An aspartate on a helix, its carboxylate available to hydrogen-bond donors, is the landmark of this site on an archaeal HIT family protein. Our binder is a nanobody of 118 residues, numbered sequentially along the chain rather than by an antibody scheme.

The target sequence: MNDCIFCKIIEKQIPSTIIYEDTVVLGILDINPANKGHVLIIVKNHYPDTITTPEDEFVSVMAATKMIAKATITALGADAYNIIINNGKASGQVIPHLHVHIVPRFPDDGLHLEWPHKKYAEGEIDEIAGKIRGELE

The starting nanobody: QVQLQESGGGLVQAGGSLRLSCAASGYSVSDYNSGWYRQAPGKEREFVAAISFGGTTAYADSVKGRFTISRDNAKNTVYLQMNSLKPEDTAVYYCAANNPRRPGKIYWGQGTQVTVSS

Computed backbone of the complex, before any changes:
């Protein structure tokens, strides 16, 4: 995908700070971090999101994410971390190429990942649960 | 003990073909991610192709349509079929593998020389 910045980074057409690489996955530092040590875990093939990514490659991405998250929080002395995948424009995905954010977290770090709480109408939670279960079959 | 042994390199005329083999031992190729990398003199090692444990393939743009990665689980071997070879494909080719469930360790072969003359 010639217009994708992550594809260009994978092909080394654009410089990056690589912290991990294997045959499926590239791990880099985000140059505009939410906190210092903000890592991006990028699948090498171009898939826009989680659902479109083949299962075998998604497994590799998530295994690398777990290992790198441990290394990241240890190196930074972080108390906590977020693992975030934005899938689709409404979730905040800017670059439609599957990538996982690892964001180290610290007390009072100024990051706000809060959302309003909504309510179900009478019977609505069970109706929605039934619809979801029906799609799992 | 995980070991990877490449073979099939050599001298070939531009436009020709070669097939590289990577014989694996100490694991089943169907359980690992496998790949090919290459390194030309004075350049960094670069990605060529990969095949994931589930069979999904990936290719560098410079080799798409000319190179095909495959594997034979019964022979425990990964292949790189290289067609329409160009002088810029001249490099040492390395087989690589990693366990997708225990990432962080990449196993490398010793490399095999491919030389493409014009």
């Amino acid at each position: 995908m010639n217009d994708c910045i992550f594809c260009k980074i994978i092909e080394k057409q654009i410089p990056s700070t690589i912290i991990y690489e294997d045959t499926v996955v590239l791990g880099i530092l985000d140059i505009n971090p939410a906190n210092k040590g903000h890592v991006l875990i990028i699948v090498k093939n171009h898939y826009p999101d989680t659902i479109t990514t083949p299962e075998d490659e998604f497994v590799s991405v998530m295994a690398a994410t777990k290992m790198i998250a441990k290394a990241t929080i240890t190196a930074l002395g972080a108390d906590a971390y977020n693992i975030i995948i934005n899938n689709g424009k409404a979730s905040g995905q800017v670059i439609p190429h599957l990538h996982v954010h690892i964001v180290p977290r610290f007390p009072d770090d100024g990051l706000h990942l809060e959302w309003p709480h909504k309510k179900y109408a009478e019977g609505e939670i069970d109706e929605i649960a039934g619809k979801i279960r029906g799609e799992l079959e | 003990q995980v070991q990877l042994q490449e073979s099939g390199g050599g001298l070939v005329q531009a436009g020709g073909s070669l097939r590289l083999s990577c014989a694996a031992s100490g694991y089943s190729v169907s359980d690992y991610n496998s790949g090919w990398y290459r390194q030309a003199p004075g350049k960094e090692r670069e990605f060529v192709a990969a095949i994931s444990f589930g069979g999904t393939t990936a290719y560098a743009d410079s080799v798409k349509g000319r190179f095909t990665i495959s594997r034979d689980n019964a022979k425990n071997t990964v292949y790189l079929q290289m067609n329409s070879l160009k002088p810029e494909d001249t490099a040492v080719y390395y087989c690589a593998a990693n366990n997708p469930r225990r990432p962080g360790k990449i196993y490398w072969g010793q490399g095999t020389q491919v030389t493409v003359s014009s």

Every structure here is predicted, and every effect comes from a computed rating of the interface, not from a measurement.

That aspartate is the target's D56, and the binder's CDR2 gathers around it, offering hydrogen bonds from S52, G54, G55 and T56. Nearby, the binder's N33 bonds to the target's S60, while CDR3 reaches the loop residues D22 and T23 and a nonpolar patch around A63 and M67. Substitutions are always in the binder, and each trial builds on the current lead, the best design so far.

We begin with G35Y in CDR1 and F53V in CDR2, which together score far below the starting design. G35 only grazed the target's T23, while F53 lay against its D56 and V59. The variant has no reliable placement, so crowding by tyrosine and loss of the phenyl ring are both just possibilities.

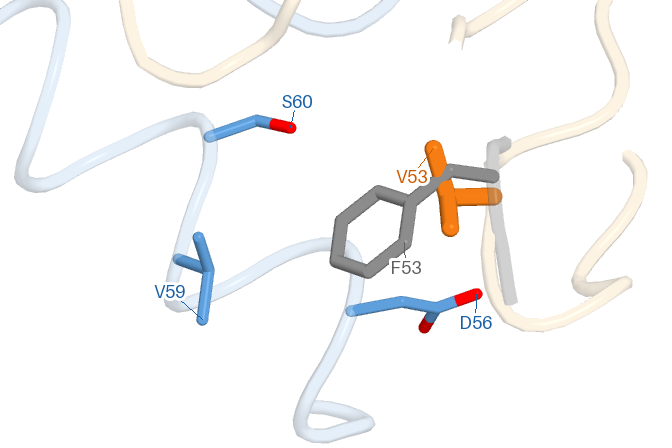
F53V near the target's D56, V59 and S60, overlaid on the earlier pose, with the old side chain gray, the new one orange and target residues blue. In every panel, a dashed line is a polar contact in that particular model; only those that persist from model to model count as bonds in the text.

With G54Y and T56L, both in CDR2, predicted binding is much weaker. Both original residues hydrogen-bonded to the target's D56, and T56 also rested on its E57. Leucine has no hydroxyl to offer, and tyrosine may strain a glycine turn, but the model finds no dependable pose to check either idea.

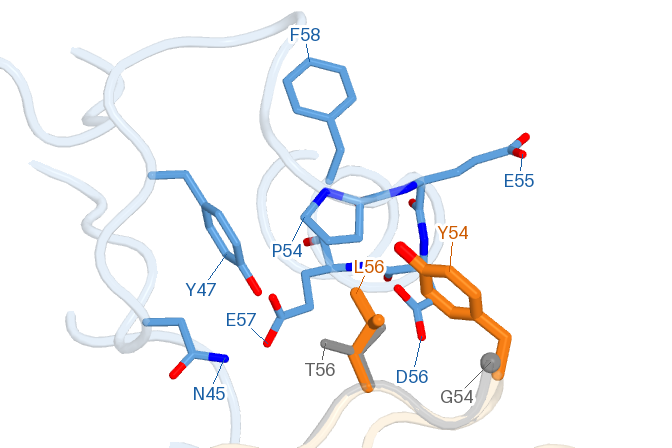
T56L and G54Y overlaid on the earlier pose, near the target's P54, D56 and E57.

The next trial combines G55Y in CDR2 with N98L and I106H in CDR3, and comes out far behind in the prediction. G55 bonded to the target's D56 through its backbone, N98 bonded to T23, and both N98 and I106 touched D22. With separate regions altered and the docking uncertain, we cannot single out a cause.

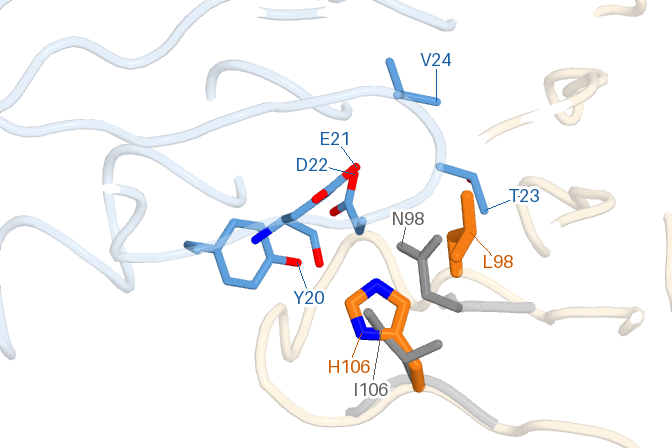
N98L and I106H overlaid on the earlier pose, near the target's D22 and T23.

Pairing S34E in CDR1 with F53N is computed to be strongly unfavorable, and no trustworthy complex emerges. S34 hardly met the target's T23. Asparagine would cover the target's V59 poorly compared with phenylalanine, though the glutamate could also be responsible.

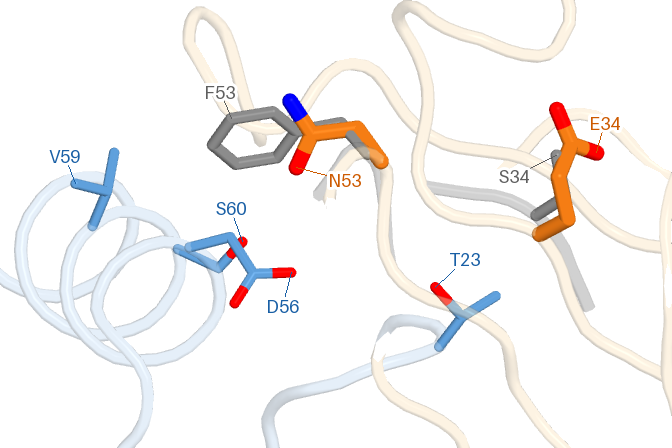
F53N and S34E with the target's T23, D56, V59 and S60.

Now take S34D, S52T and, in CDR3, R101F. This design comes out ahead in the prediction. F101 settles on the target's V59, where arginine had no steady contact, plausibly because a nonpolar ring suits valine. T52 keeps serine's bond and packing with D56, and D34 stays marginal. Elsewhere, the binder's D61 gains packing on the target's E11, while G54 and G55 lose their bonds to D56. The credit cannot be divided, and all three substitutions enter the current lead.

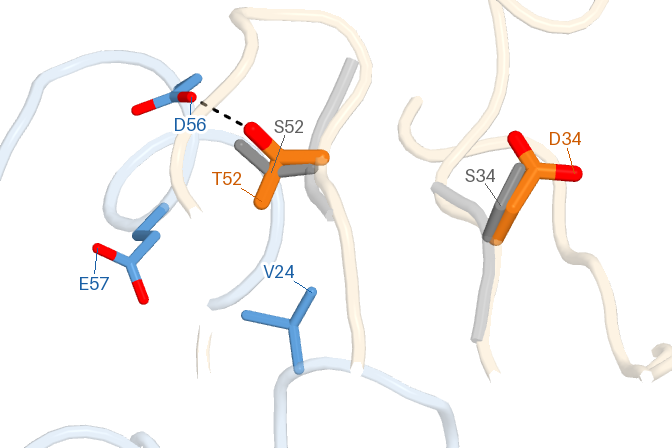
S52T and S34D with the target's V24, D56 and E57.

G104V, in CDR3, scores about level with the current lead. Glycine was skimming the target's Y20 and M67, and valine only skims M67. The added bulk seems to find little to do, so glycine stays.

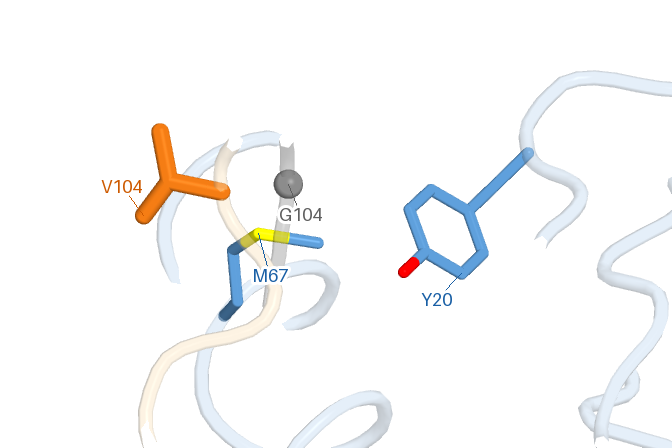
G104V with the target's Y20 and M67.

For G54H, predicted binding is weaker. Histidine presses on the target's D56, which glycine only brushed, and the binder's N98 gains a bond to the T23 backbone. But F53 leaves the target's V59, T56 loses its backbone bond to D56, and D61 stops packing on E11. The ring apparently makes its contact at its neighbors' expense.

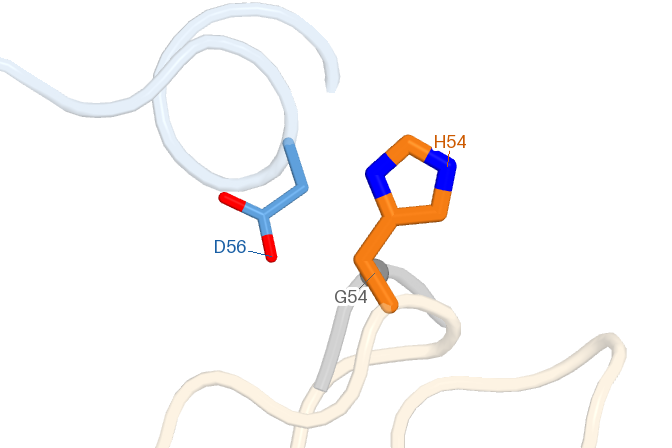
G54H beside the target's D56.

T52Y and Y59W in CDR2, together with G104D, score far below the current lead. Y52 gives up the target's D56, instead bonding to the T23 backbone and lying against T23, V24 and E57. W59 and D104 hardly engage. The binder's G54 and G55 regain their bonds to D56 and T56 meets P54, but F47, A50 and D61 lose their packing on the target's K44, T23 and E11. A large ring at 52 may shift the whole fit, though it is not tested alone.

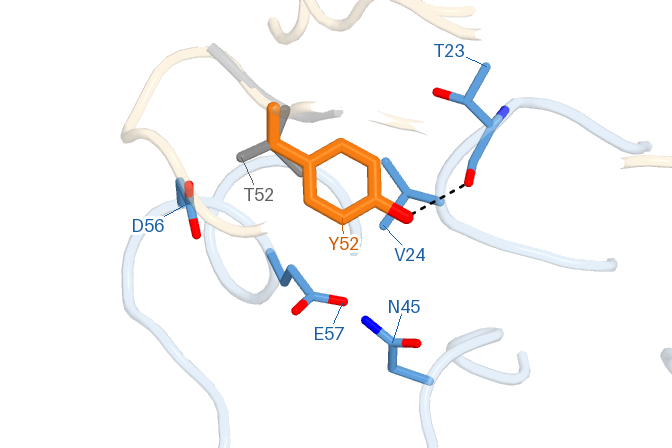
T52Y with the target's T23, V24, N45, D56 and E57.

N98Y, by itself, is computed to be favorable. Asparagine touched the target's D22 and hydrogen-bonded to T23, whereas tyrosine packs against both and bonds to D22. A broad ring with a polar tip seems well matched to this loop, even though the binder's N33 loses its packing on V24. Y98 joins the current lead.

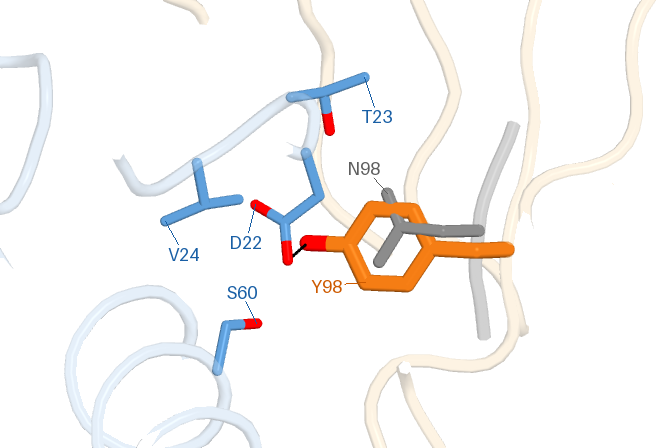
N98Y with the target's D22, T23, V24 and S60.

With T52G, F53S and Y98F, the design falls far behind in the prediction and has no convincing pose. These remove the hydroxyl that served the target's D56, the ring on V59 and the hydroxyl available to D22. Any of those losses could matter.

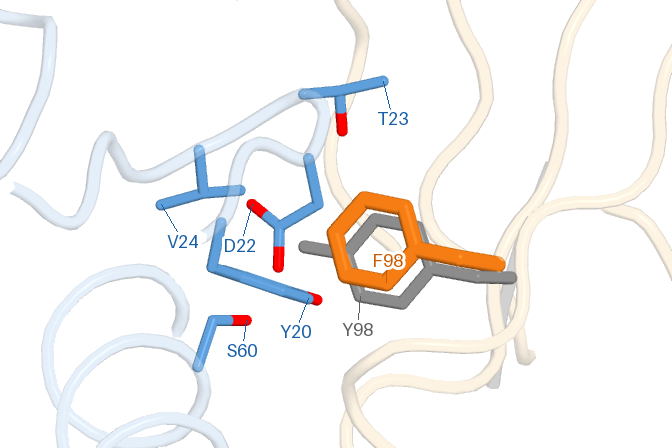
Y98F overlaid on the earlier pose, near the target's D22, T23 and V24.

D34S, restoring the original serine, and N99D in CDR3 together score above the current lead. Position 34 still only grazes the target's T23, and neither residue at 99 makes a steady contact. The binder's G104 recovers a backbone hydrogen bond to the target's Y20, perhaps through a change in loop shape, but direct contacts do not explain the gain. Both substitutions are kept.

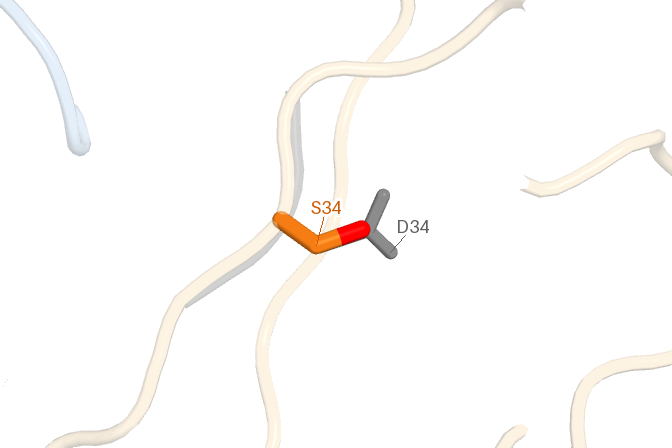
D34S, with no target residue close enough to draw.

Predicted binding is far weaker with N33S in CDR1, F53Y and G54H, and the placement becomes unreliable. Serine may be too short for N33's bond to the target's S60, and tyrosine brings a hydroxyl to the contact with D56 and V59. G54H already hurt on its own, so we cannot assume the other two are harmful.

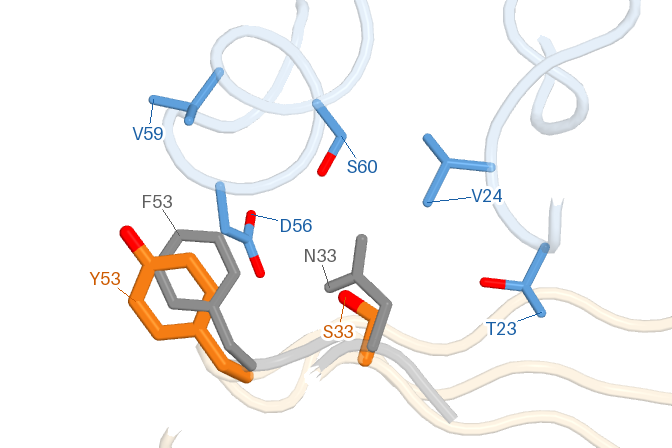
F53Y and N33S overlaid on the earlier pose, near the target's D56, V59 and S60.

G35N, T56Y and, also in CDR2, T57R are computed to be very unfavorable as a set. G35 sat at the fringe of the target's T23, T56 bonded to D56, and T57's backbone bonded to N45. Each replacement is larger, so crowding is plausible, but there is no credible pose to confirm it.

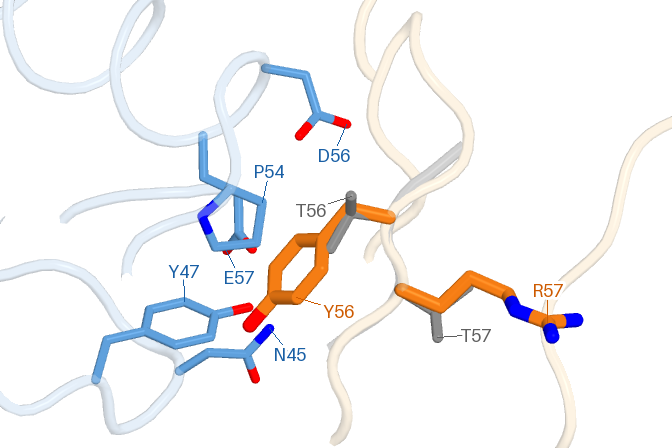
T56Y and T57R overlaid on the earlier pose, near the target's N45, D56 and E57.

T56I alone scores far below the current lead, leaving the docking unresolved. Threonine bonded to the target's D56 through both backbone and side chain, and packed on E57. Isoleucine is similarly branched, but larger and without a hydroxyl. The inference is that this acidic spot wants a small donor, which also fits the trials containing leucine and tyrosine here.

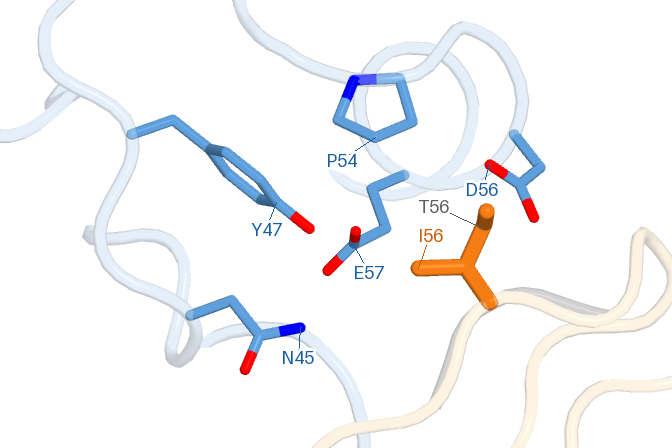
T56I overlaid on the earlier pose, near the target's P54, D56 and E57.

Y59F leaves predicted binding essentially unchanged. Either ring only brushes the target's E11 and N45, so this hydroxyl appears to contribute little. The current lead keeps its tyrosine.

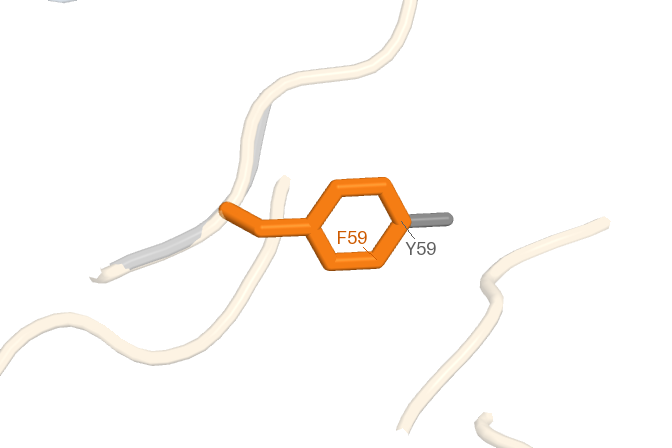
Y59F, with no target residue near enough to show.

N33Q comes out far behind in the prediction. Asparagine hydrogen-bonded to the target's S60, and glutamine offers the same amide on a longer arm, yet yields no dependable complex. That suggests the reach of the side chain matters as much as its chemistry.

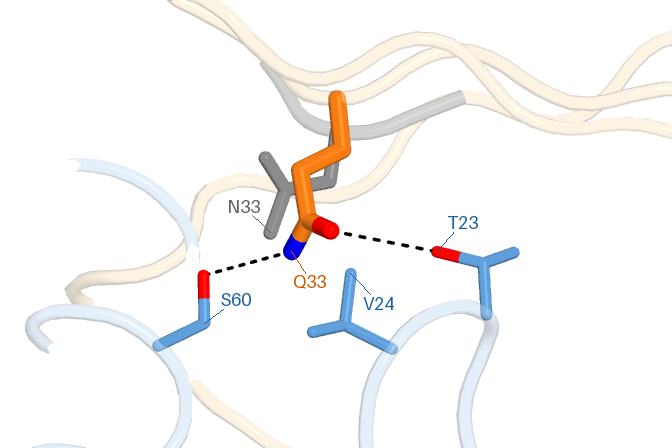
N33Q overlaid on the earlier pose, near the target's T23, V24 and S60.

The best design overall carries S52T, N98Y, N99D and R101F. It scores far above the start, and its interface is predicted with confidence.

Its sequence: QVQLQESGGGLVQAGGSLRLSCAASGYSVSDYNSGWYRQAPGKEREFVAAITFGGTTAYADSVKGRFTISRDNAKNTVYLQMNSLKPEDTAVYYCAAYDPFRPGKIYWGQGTQVTVSS

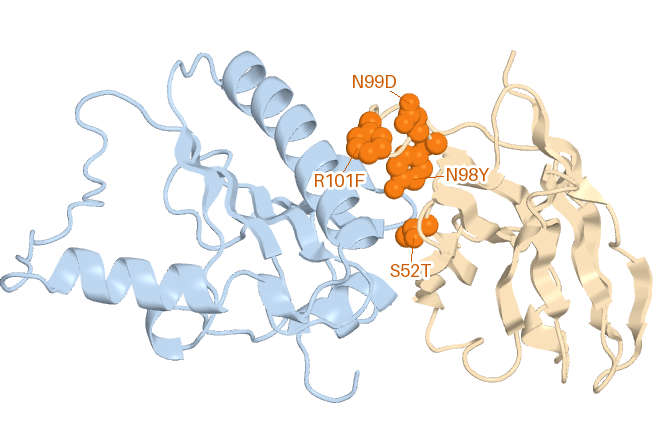
The whole final complex, with the target pale blue, the binder pale orange and side chains that differ from the start as orange spheres.

So what does this target want? The predictions favor small hydroxyl side chains at binder positions 52 and 56, facing the target's D56, with glycine kept at 54. They favor asparagine at 33 for the target's S60, and tyrosine at 98 against D22 and T23. Phenylalanines at 53 and 101 cover the target's V59, although neither is tested in isolation.

Around these, the modelled interface rests on the binder's Y37 and F47 at the target's K44, T57 at N45, P103 on A63 and M67, and G104's backbone at Y20. Positions 59 and 104 each tolerate a modest change without benefit. The predictions argue against crowding the CDR2 turn, lengthening the amide at 33, or trading the hydroxyl at 56 for a hydrophobic group.